The target is single-stranded DNA-binding protein.

Target sequence: MNQVTLVGRLVREIQLQEVGESKSVVNNTIAVQRIFKTEQQQQADFIPLVAWGKVAKLLDLYCEKGDLIGINGKMQSRSYINSENITIFVVEMRVEEIQFLQNKRTEETIAIVEP

Starting binder sequence: SMAEELIRLFERIAATKDPKEKRRLAREFYDLLKEFFASASDEEIDAFLEEEDKVEKGDPIFDYIMRVANQ

Predicted structure:
């Protein structure tokens, strides 16, 4: 079973990109607060995310940088070769479902959307 | 402030040519950014994100920082 639910803020501008002629993709990062908070060493967790197709379009349509959202999906791994010819391994969340939460940077109401 | 420190560090990263020093600074920025997002108010984060947009010339430095941090 591979299922993850996160609540956090989008940290990048949302950019819908087309791959080929029929696929849309959004890559972003969600900042998630940790459960155990200490005043001296609090850090958010920055989790890479990817959304494809309809989910990507809904992110682009309804979300902005800084928005608080809920997401549901699966963790996936991939790799790429960087400009220094080093293989980089990435674990990211593939978003399957978005829950839009009210926040100060948008005036839109909360909406429920599906993959 | 932490927001001001983040902006100054971002500018320093953009100006740095040495790949090793640039990577070191990017990791420092990422650690500070995580602390900022954990402790700052919603208003402070919103203000930072708006200011970051003003100093960023497209995407390469911030996306670089995120890639370095995920290595």
């Amino acid at each position: 079973m591979n299922q993850v639910t996160l609540v956090g803020r989008l940290v990048r501008e949302i950019q819908l990109q087309e791959v080929g002629e029929s696929k849309s993709v959004v890559n972003n990062t969600i900042a998630v607060q940790r459960i155990f908070k200490t005043e001296q060493q609090q850090q958010a967790d920055f989790i890479p995310l990817v959304a494809w197709g309809k989910v990507a379009k809904l992110l682009d349509l309804y979300c902005e940088k800084g928005d608080l959202i809920g997401i549901n999906g699966k963790m996936q791994s991939r790799s790429y070769i960087n400009s220094e010819n080093i293989t980089i391994f990435v674990v990211e969340m593939r978003v399957e479902e978005i829950q839009f939460l009210q926040n100060k940077r948008t005036e839109e109401t909360i909406a429920i959307v599906e993959p | 402030s932490m927001a001001e420190e983040l902006i100054r560090l971002f500018e320093r990263i953009a100006a740095t040519k040495d790949p090793k020093e640039k990577r070191r600074l990017a990791r420092e920025f990422y650690d500070l950014l995580k602390e900022f997002f954990a402790s700052a108010s919603d208003e402070e984060i919103d203000a930072f994100l708006e200011e970051e947009d003003k100093v960023e010339k497209g995407d390469p430095i911030f996306d670089y920082i995120m890639r370095v941090a995920n290595q």

All structures and binding outcomes here are computed predictions, not experimental measurements.

Problem: Describe the change in predicted affinity resulting from A38L in the binder.

Solution: Predicted affinity falls, so the starting design remains the baseline. In helix 2, A38 rests against target Q42 and Q43. The variant cannot be placed reliably, perhaps because leucine is too bulky here.

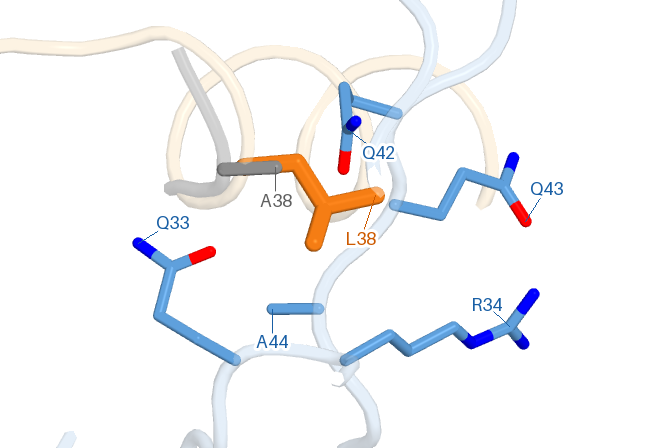
A38L overlaid on the baseline pose, with the old side chain gray, the new one orange, and target residues including Q42 and Q43 blue. Throughout, dashed lines are the polar contacts of just the one model drawn; a bond that most other predictions lack is treated as absent in the text.

Problem: Is F37Y worth making?

Solution: Probably, yes. A gain in binding is predicted, and this becomes the baseline. Like phenylalanine, Y37 in helix 2 contacts target A31 and F46 and hydrogen-bonds through its backbone to Q33. It trades target V11 for R9, whose polar side chain may suit the added hydroxyl.

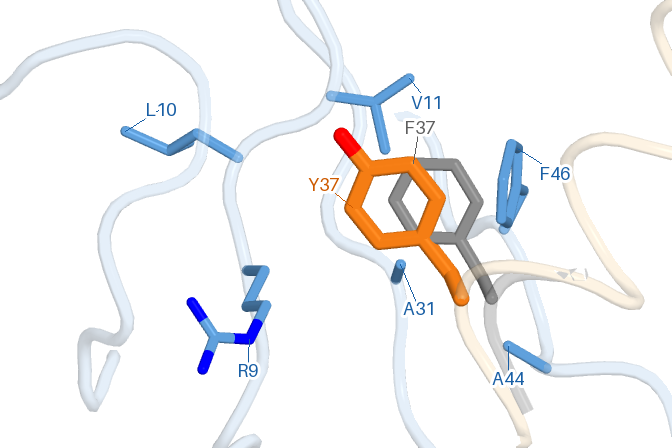
F37Y with target R9, V11, A31 and F46.

Problem: Is complex formation favoured or disfavoured by K34M+A38S?

Solution: Strongly disfavoured, by prediction. Baseline K34, in helix 2, lies against target Q43 and F46 and shares a backbone hydrogen bond with A44, which binder A38 also touches. No dependable pose emerges, and neither mutation can be singled out.

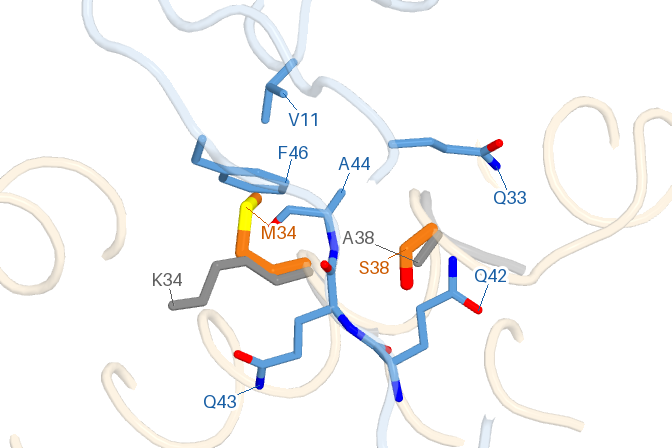
K34M+A38S overlaid near target Q43, A44 and F46.

Problem: How does predicted affinity respond to K34R+E35R+F62M?

Solution: It falls sharply. In the baseline, K34 contacts target F46, E35 grazes the target's Q41–Q43 loop, and F62 in helix 4 meets target V11 and R12. The variant's placement is too uncertain for contacts to explain the loss.

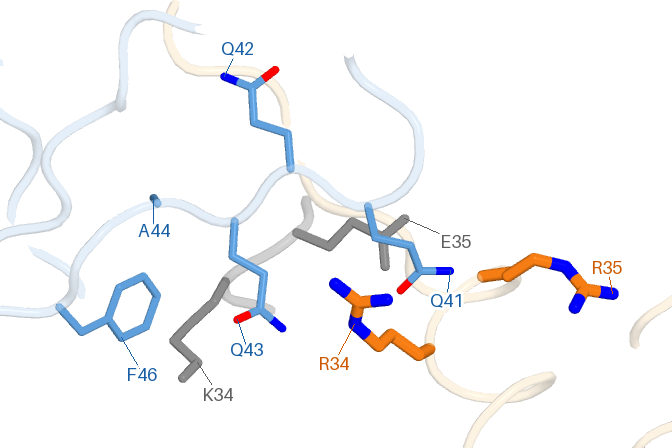
K34R+E35R overlaid near target Q41, Q43 and F46.

Problem: Consider P19R+L49N for the binder. Worth it?

Solution: Probably, yes. Binding is predicted to improve, and both mutations are kept. Position 19 has no lasting target contact before or after. In helix 3, N49 meets target K65 as leucine did. An amide may be a better neighbour for that charge, though its effect is not isolated.

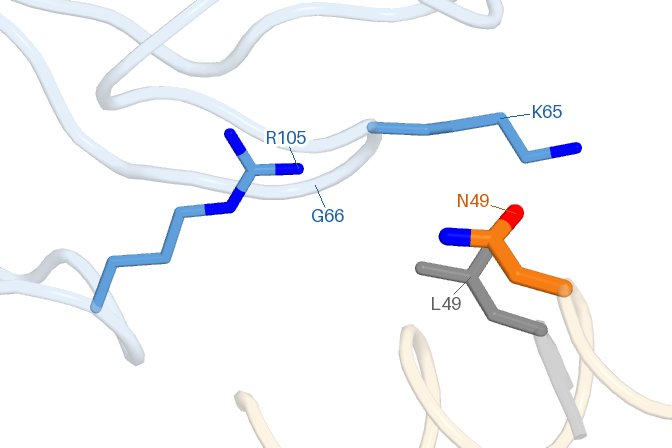
L49N with target K65, G66 and R105.

Problem: Does E35R+A38G+E52L favour or disfavour the complex?

Solution: It is predicted to favour it, and becomes the baseline. G38 gives up alanine's contacts with target Q33 and Q42–A44 for a backbone hydrogen bond to target K37, possibly because glycine allows a closer approach. R35 only brushes target Q42 and Q43, while L52 in helix 3 loses a salt bridge to target K65.

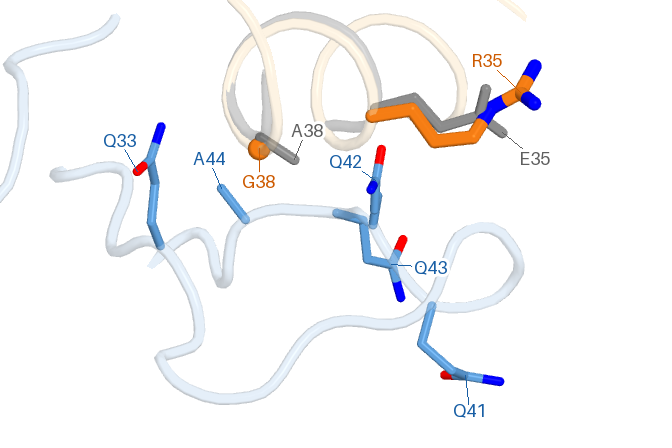
E35R+A38G with target Q33, Q42 and Q43.

Problem: Describe the change in predicted affinity from Y30W+D42E+I45W+M66E.

Solution: It drops steeply. W30 retains contact with target F46, but in helix 3, E42 and W45 both leave target R9, for Q102 and K65/G66 respectively. In helix 4, E66 replaces methionine's packing against target T29 and F46 with a T29 hydrogen bond and an R12 salt bridge. These polar links may not repay the lost contacts.

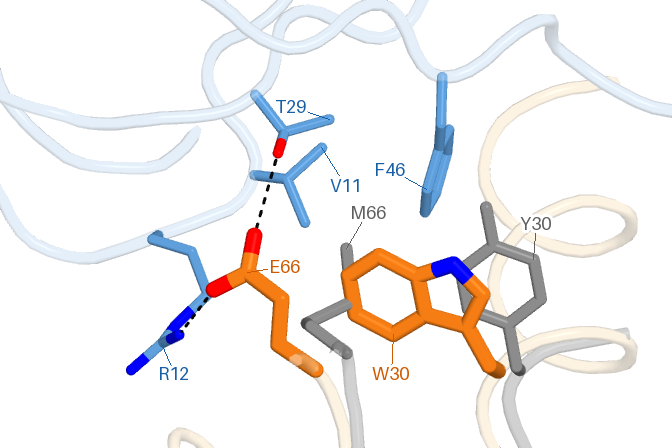
Y30W+M66E with target R12, T29 and F46.

Problem: Is K34F+R35L+G38N+I45E worthwhile?

Solution: Probably not; much weaker binding is predicted, with no reliable pose. The mutations replace K34 beside target F46, enlarge G38 by target K37, and put a charge where I45 lies against target R9. Any could be costly; R35 has little contact to lose.

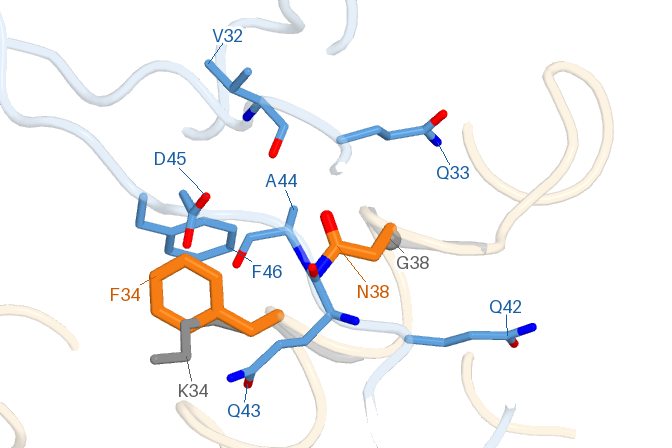
K34F+G38N overlaid near target Q33, A44 and F46.

Problem: Is complex formation favoured or disfavoured by D31N+K34Q+D42P+N49L?

Solution: Heavily disfavoured, as modelled. Position 31 still lacks a steady partner, Q34 adds a hydrogen bond to target A44, P42 touches target R9 without the salt bridge, and L49 stays against target K65. The binder shifts, parting its Y37 from target R9 and its M66 from target T29, which may explain the loss.

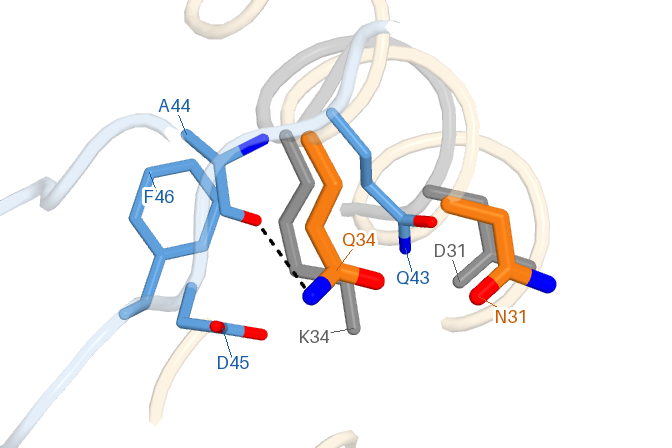
D31N+K34Q with target Q43, A44 and F46.

Problem: What happens to predicted affinity with Y37M+F62W+M66K?

Solution: It plunges, and no clear pose forms. Baseline Y37, F62 and M66 together cover a largely nonpolar patch including target V11, A31 and F46. Removing a ring and adding a charge plausibly suit it poorly.

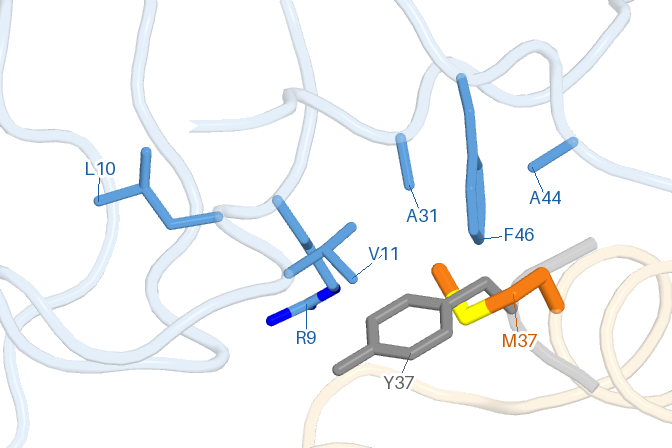
Y37M overlaid near target V11, A31 and F46.

Problem: Would E4D+G38S+A40S+N49Y be worth adopting?

Solution: Probably not; a large loss of binding is predicted, and the pose is uncertain. Baseline E4 in helix 1 and loop residue A40 make little or no target contact. Crowding from enlarging G38 by target K37, or N49 by target K65, seems the likelier cause.

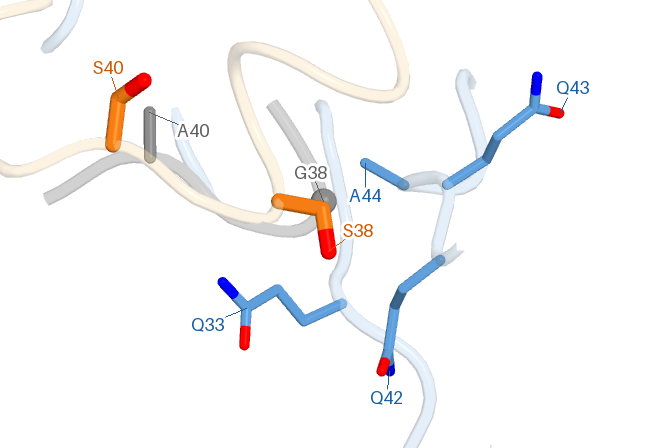
G38S+A40S with target Q33, Q42 and Q43.

Problem: Does I45R+D53P favour or disfavour complex formation?

Solution: It is predicted to disfavour it strongly, leaving no trustworthy pose. Arginine may be repelled by target R9, which I45 contacts. Proline removes the D53 salt bridge to target K65 and could distort helix 3.

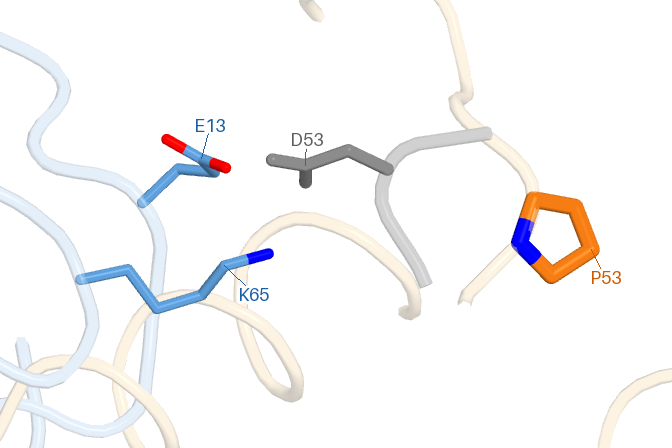
D53P overlaid near target E13 and K65.

Problem: Describe the effect of A40E+D42N+I45P+F62Y on predicted affinity.

Solution: It falls a long way, with no settled placement. N42 cannot keep aspartate's salt bridge to target R9, and P45 may kink helix 3 beside that same arginine. Changes near target Q33 (A40E) and R12 (F62Y) could also contribute.

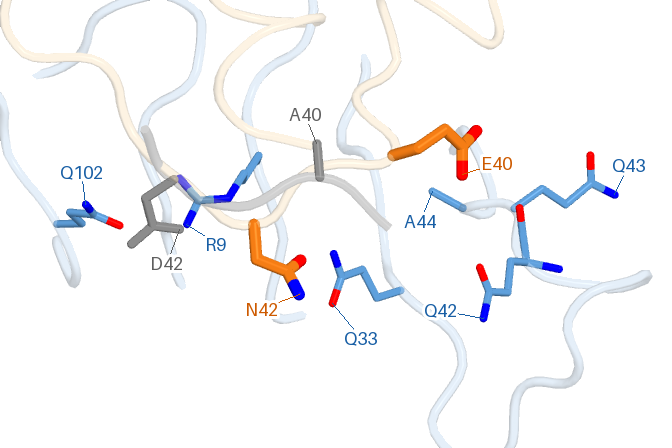
A40E+D42N overlaid near target R9, Q33 and Q102.

Problem: Consider S39T+D42P. Worth it?

Solution: Probably, yes. Tighter binding is expected, and both join the baseline. T39 rests against target Q42, which serine only skims. P42 exchanges the salt bridge with target R9 for packing. Proline is often tolerated near the start of a helix, as it may be here.

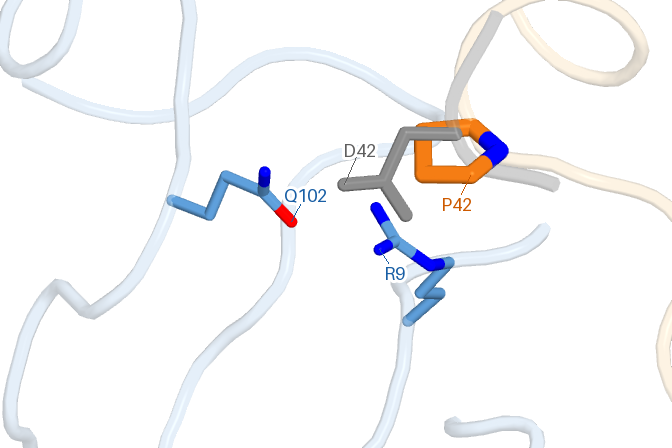
D42P with target R9 and Q102.

Problem: Is the complex favoured or disfavoured by K34Q+P42G+P60K+F62M?

Solution: Favoured, by prediction, and all are carried forward. Q34 loses target Q43 but keeps F46 and the A44 backbone pairing, adding a side-chain hydrogen bond to that backbone. G42 and M62 now scarcely reach target R9 and R12 respectively, and position 60 remains without steady contact. The added bond may help, but it also forms in the much poorer D31N+K34Q+D42P+N49L, so context appears to matter.

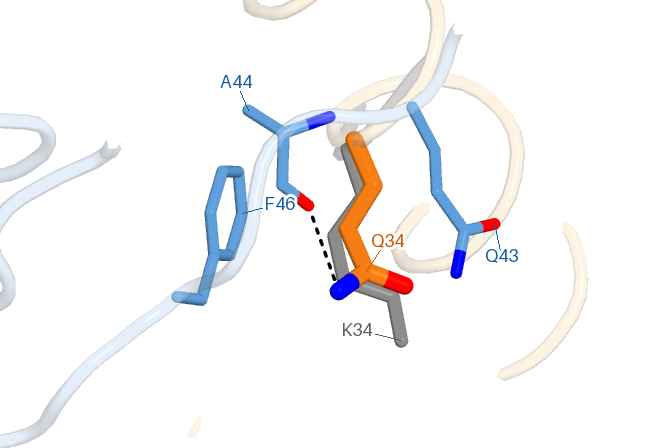
K34Q with target Q43, A44 and F46.

Problem: How does Y30F+G42Y+D46E+Q71F change predicted affinity?

Solution: It falls sharply. F30 keeps target F46 and Y42 meets target R9 and Q102, but E46 loses a salt bridge to target K104. Terminal F71 leaves target Y80 and I88 for F46 and P48, perhaps displacing binder M66, which loses its own contact with target F46.

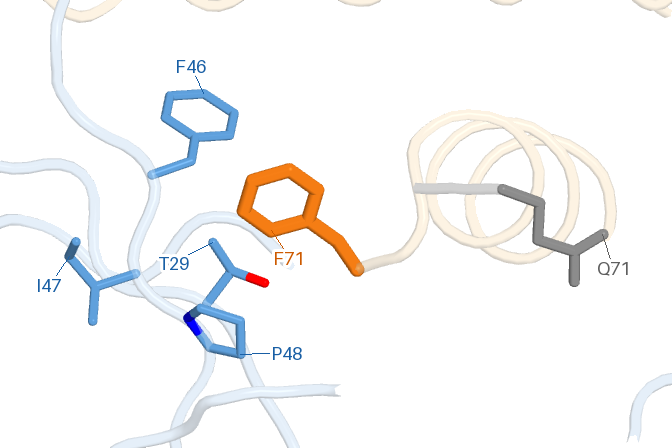
Q71F near target F46 and P48, with the old binder overlaid on the new pose.

Problem: Is Y37A worth making?

Solution: Probably not; binding is predicted to fall greatly, with no reliable pose. A methyl group is unlikely to span target R9, V11, A31 and F46 as tyrosine does. This lone mutation points to the ring as an anchor.

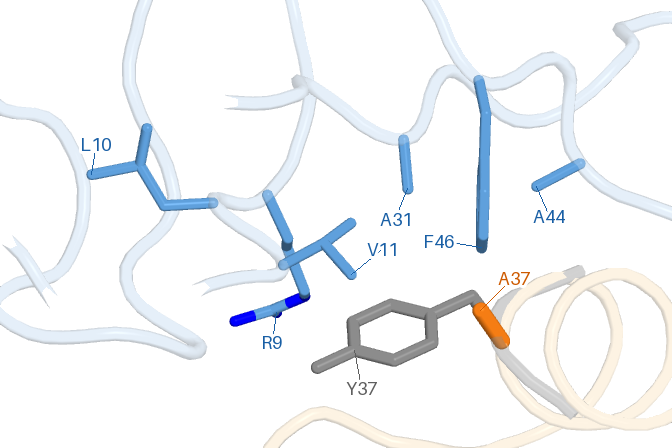
Y37A overlaid near target R9, V11, A31 and F46.

The best design is P19R+K34Q+E35R+F37Y+A38G+S39T+D42G+L49N+E52L+P60K+F62M. It has a confidently modelled interface and is predicted to bind far better than the start.

Final sequence: SMAEELIRLFERIAATKDRKEKRRLAREFYDLLQRFYGTASGEEIDAFNEELDKVEKGDKIMDYIMRVANQ

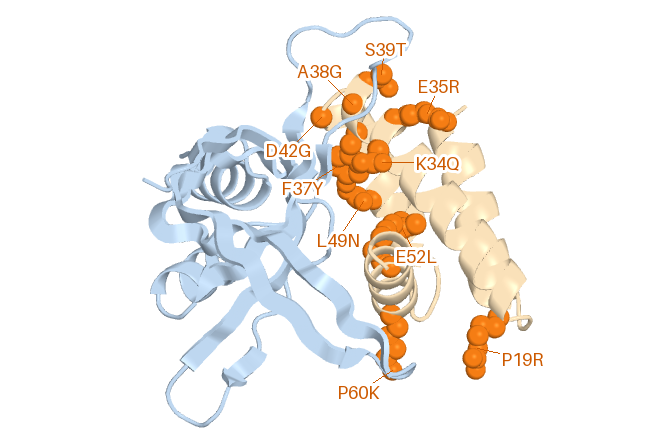
The final complex, with the target pale blue, the binder pale orange and changed side chains as orange spheres.

The predictions favour a binder built around target F46 and the neighbouring V11 and A31. Binder position 37 wants an aromatic ring, preferably tyrosine, supported by the nonpolar surfaces of Y30, L33 and M66. Along the target's K37–A44 loop, they favour glutamine or lysine at binder position 34, glycine at 38 and threonine at 39, although these preferences come from combined mutations. Around this core, acidic binder residues D46, D53 and D63 pair with target K104, K65 and R12 respectively, polar N49 meets target K65, and binder Q71 reaches target Y80 and I88.

The clearest things to avoid are stripping the ring from binder position 37 and adding bulk at 38. Combined mutations also caution against charge at 66, an aromatic at 71, proline within helix 3 at 45 or 53, and charged or oversized replacements for I45.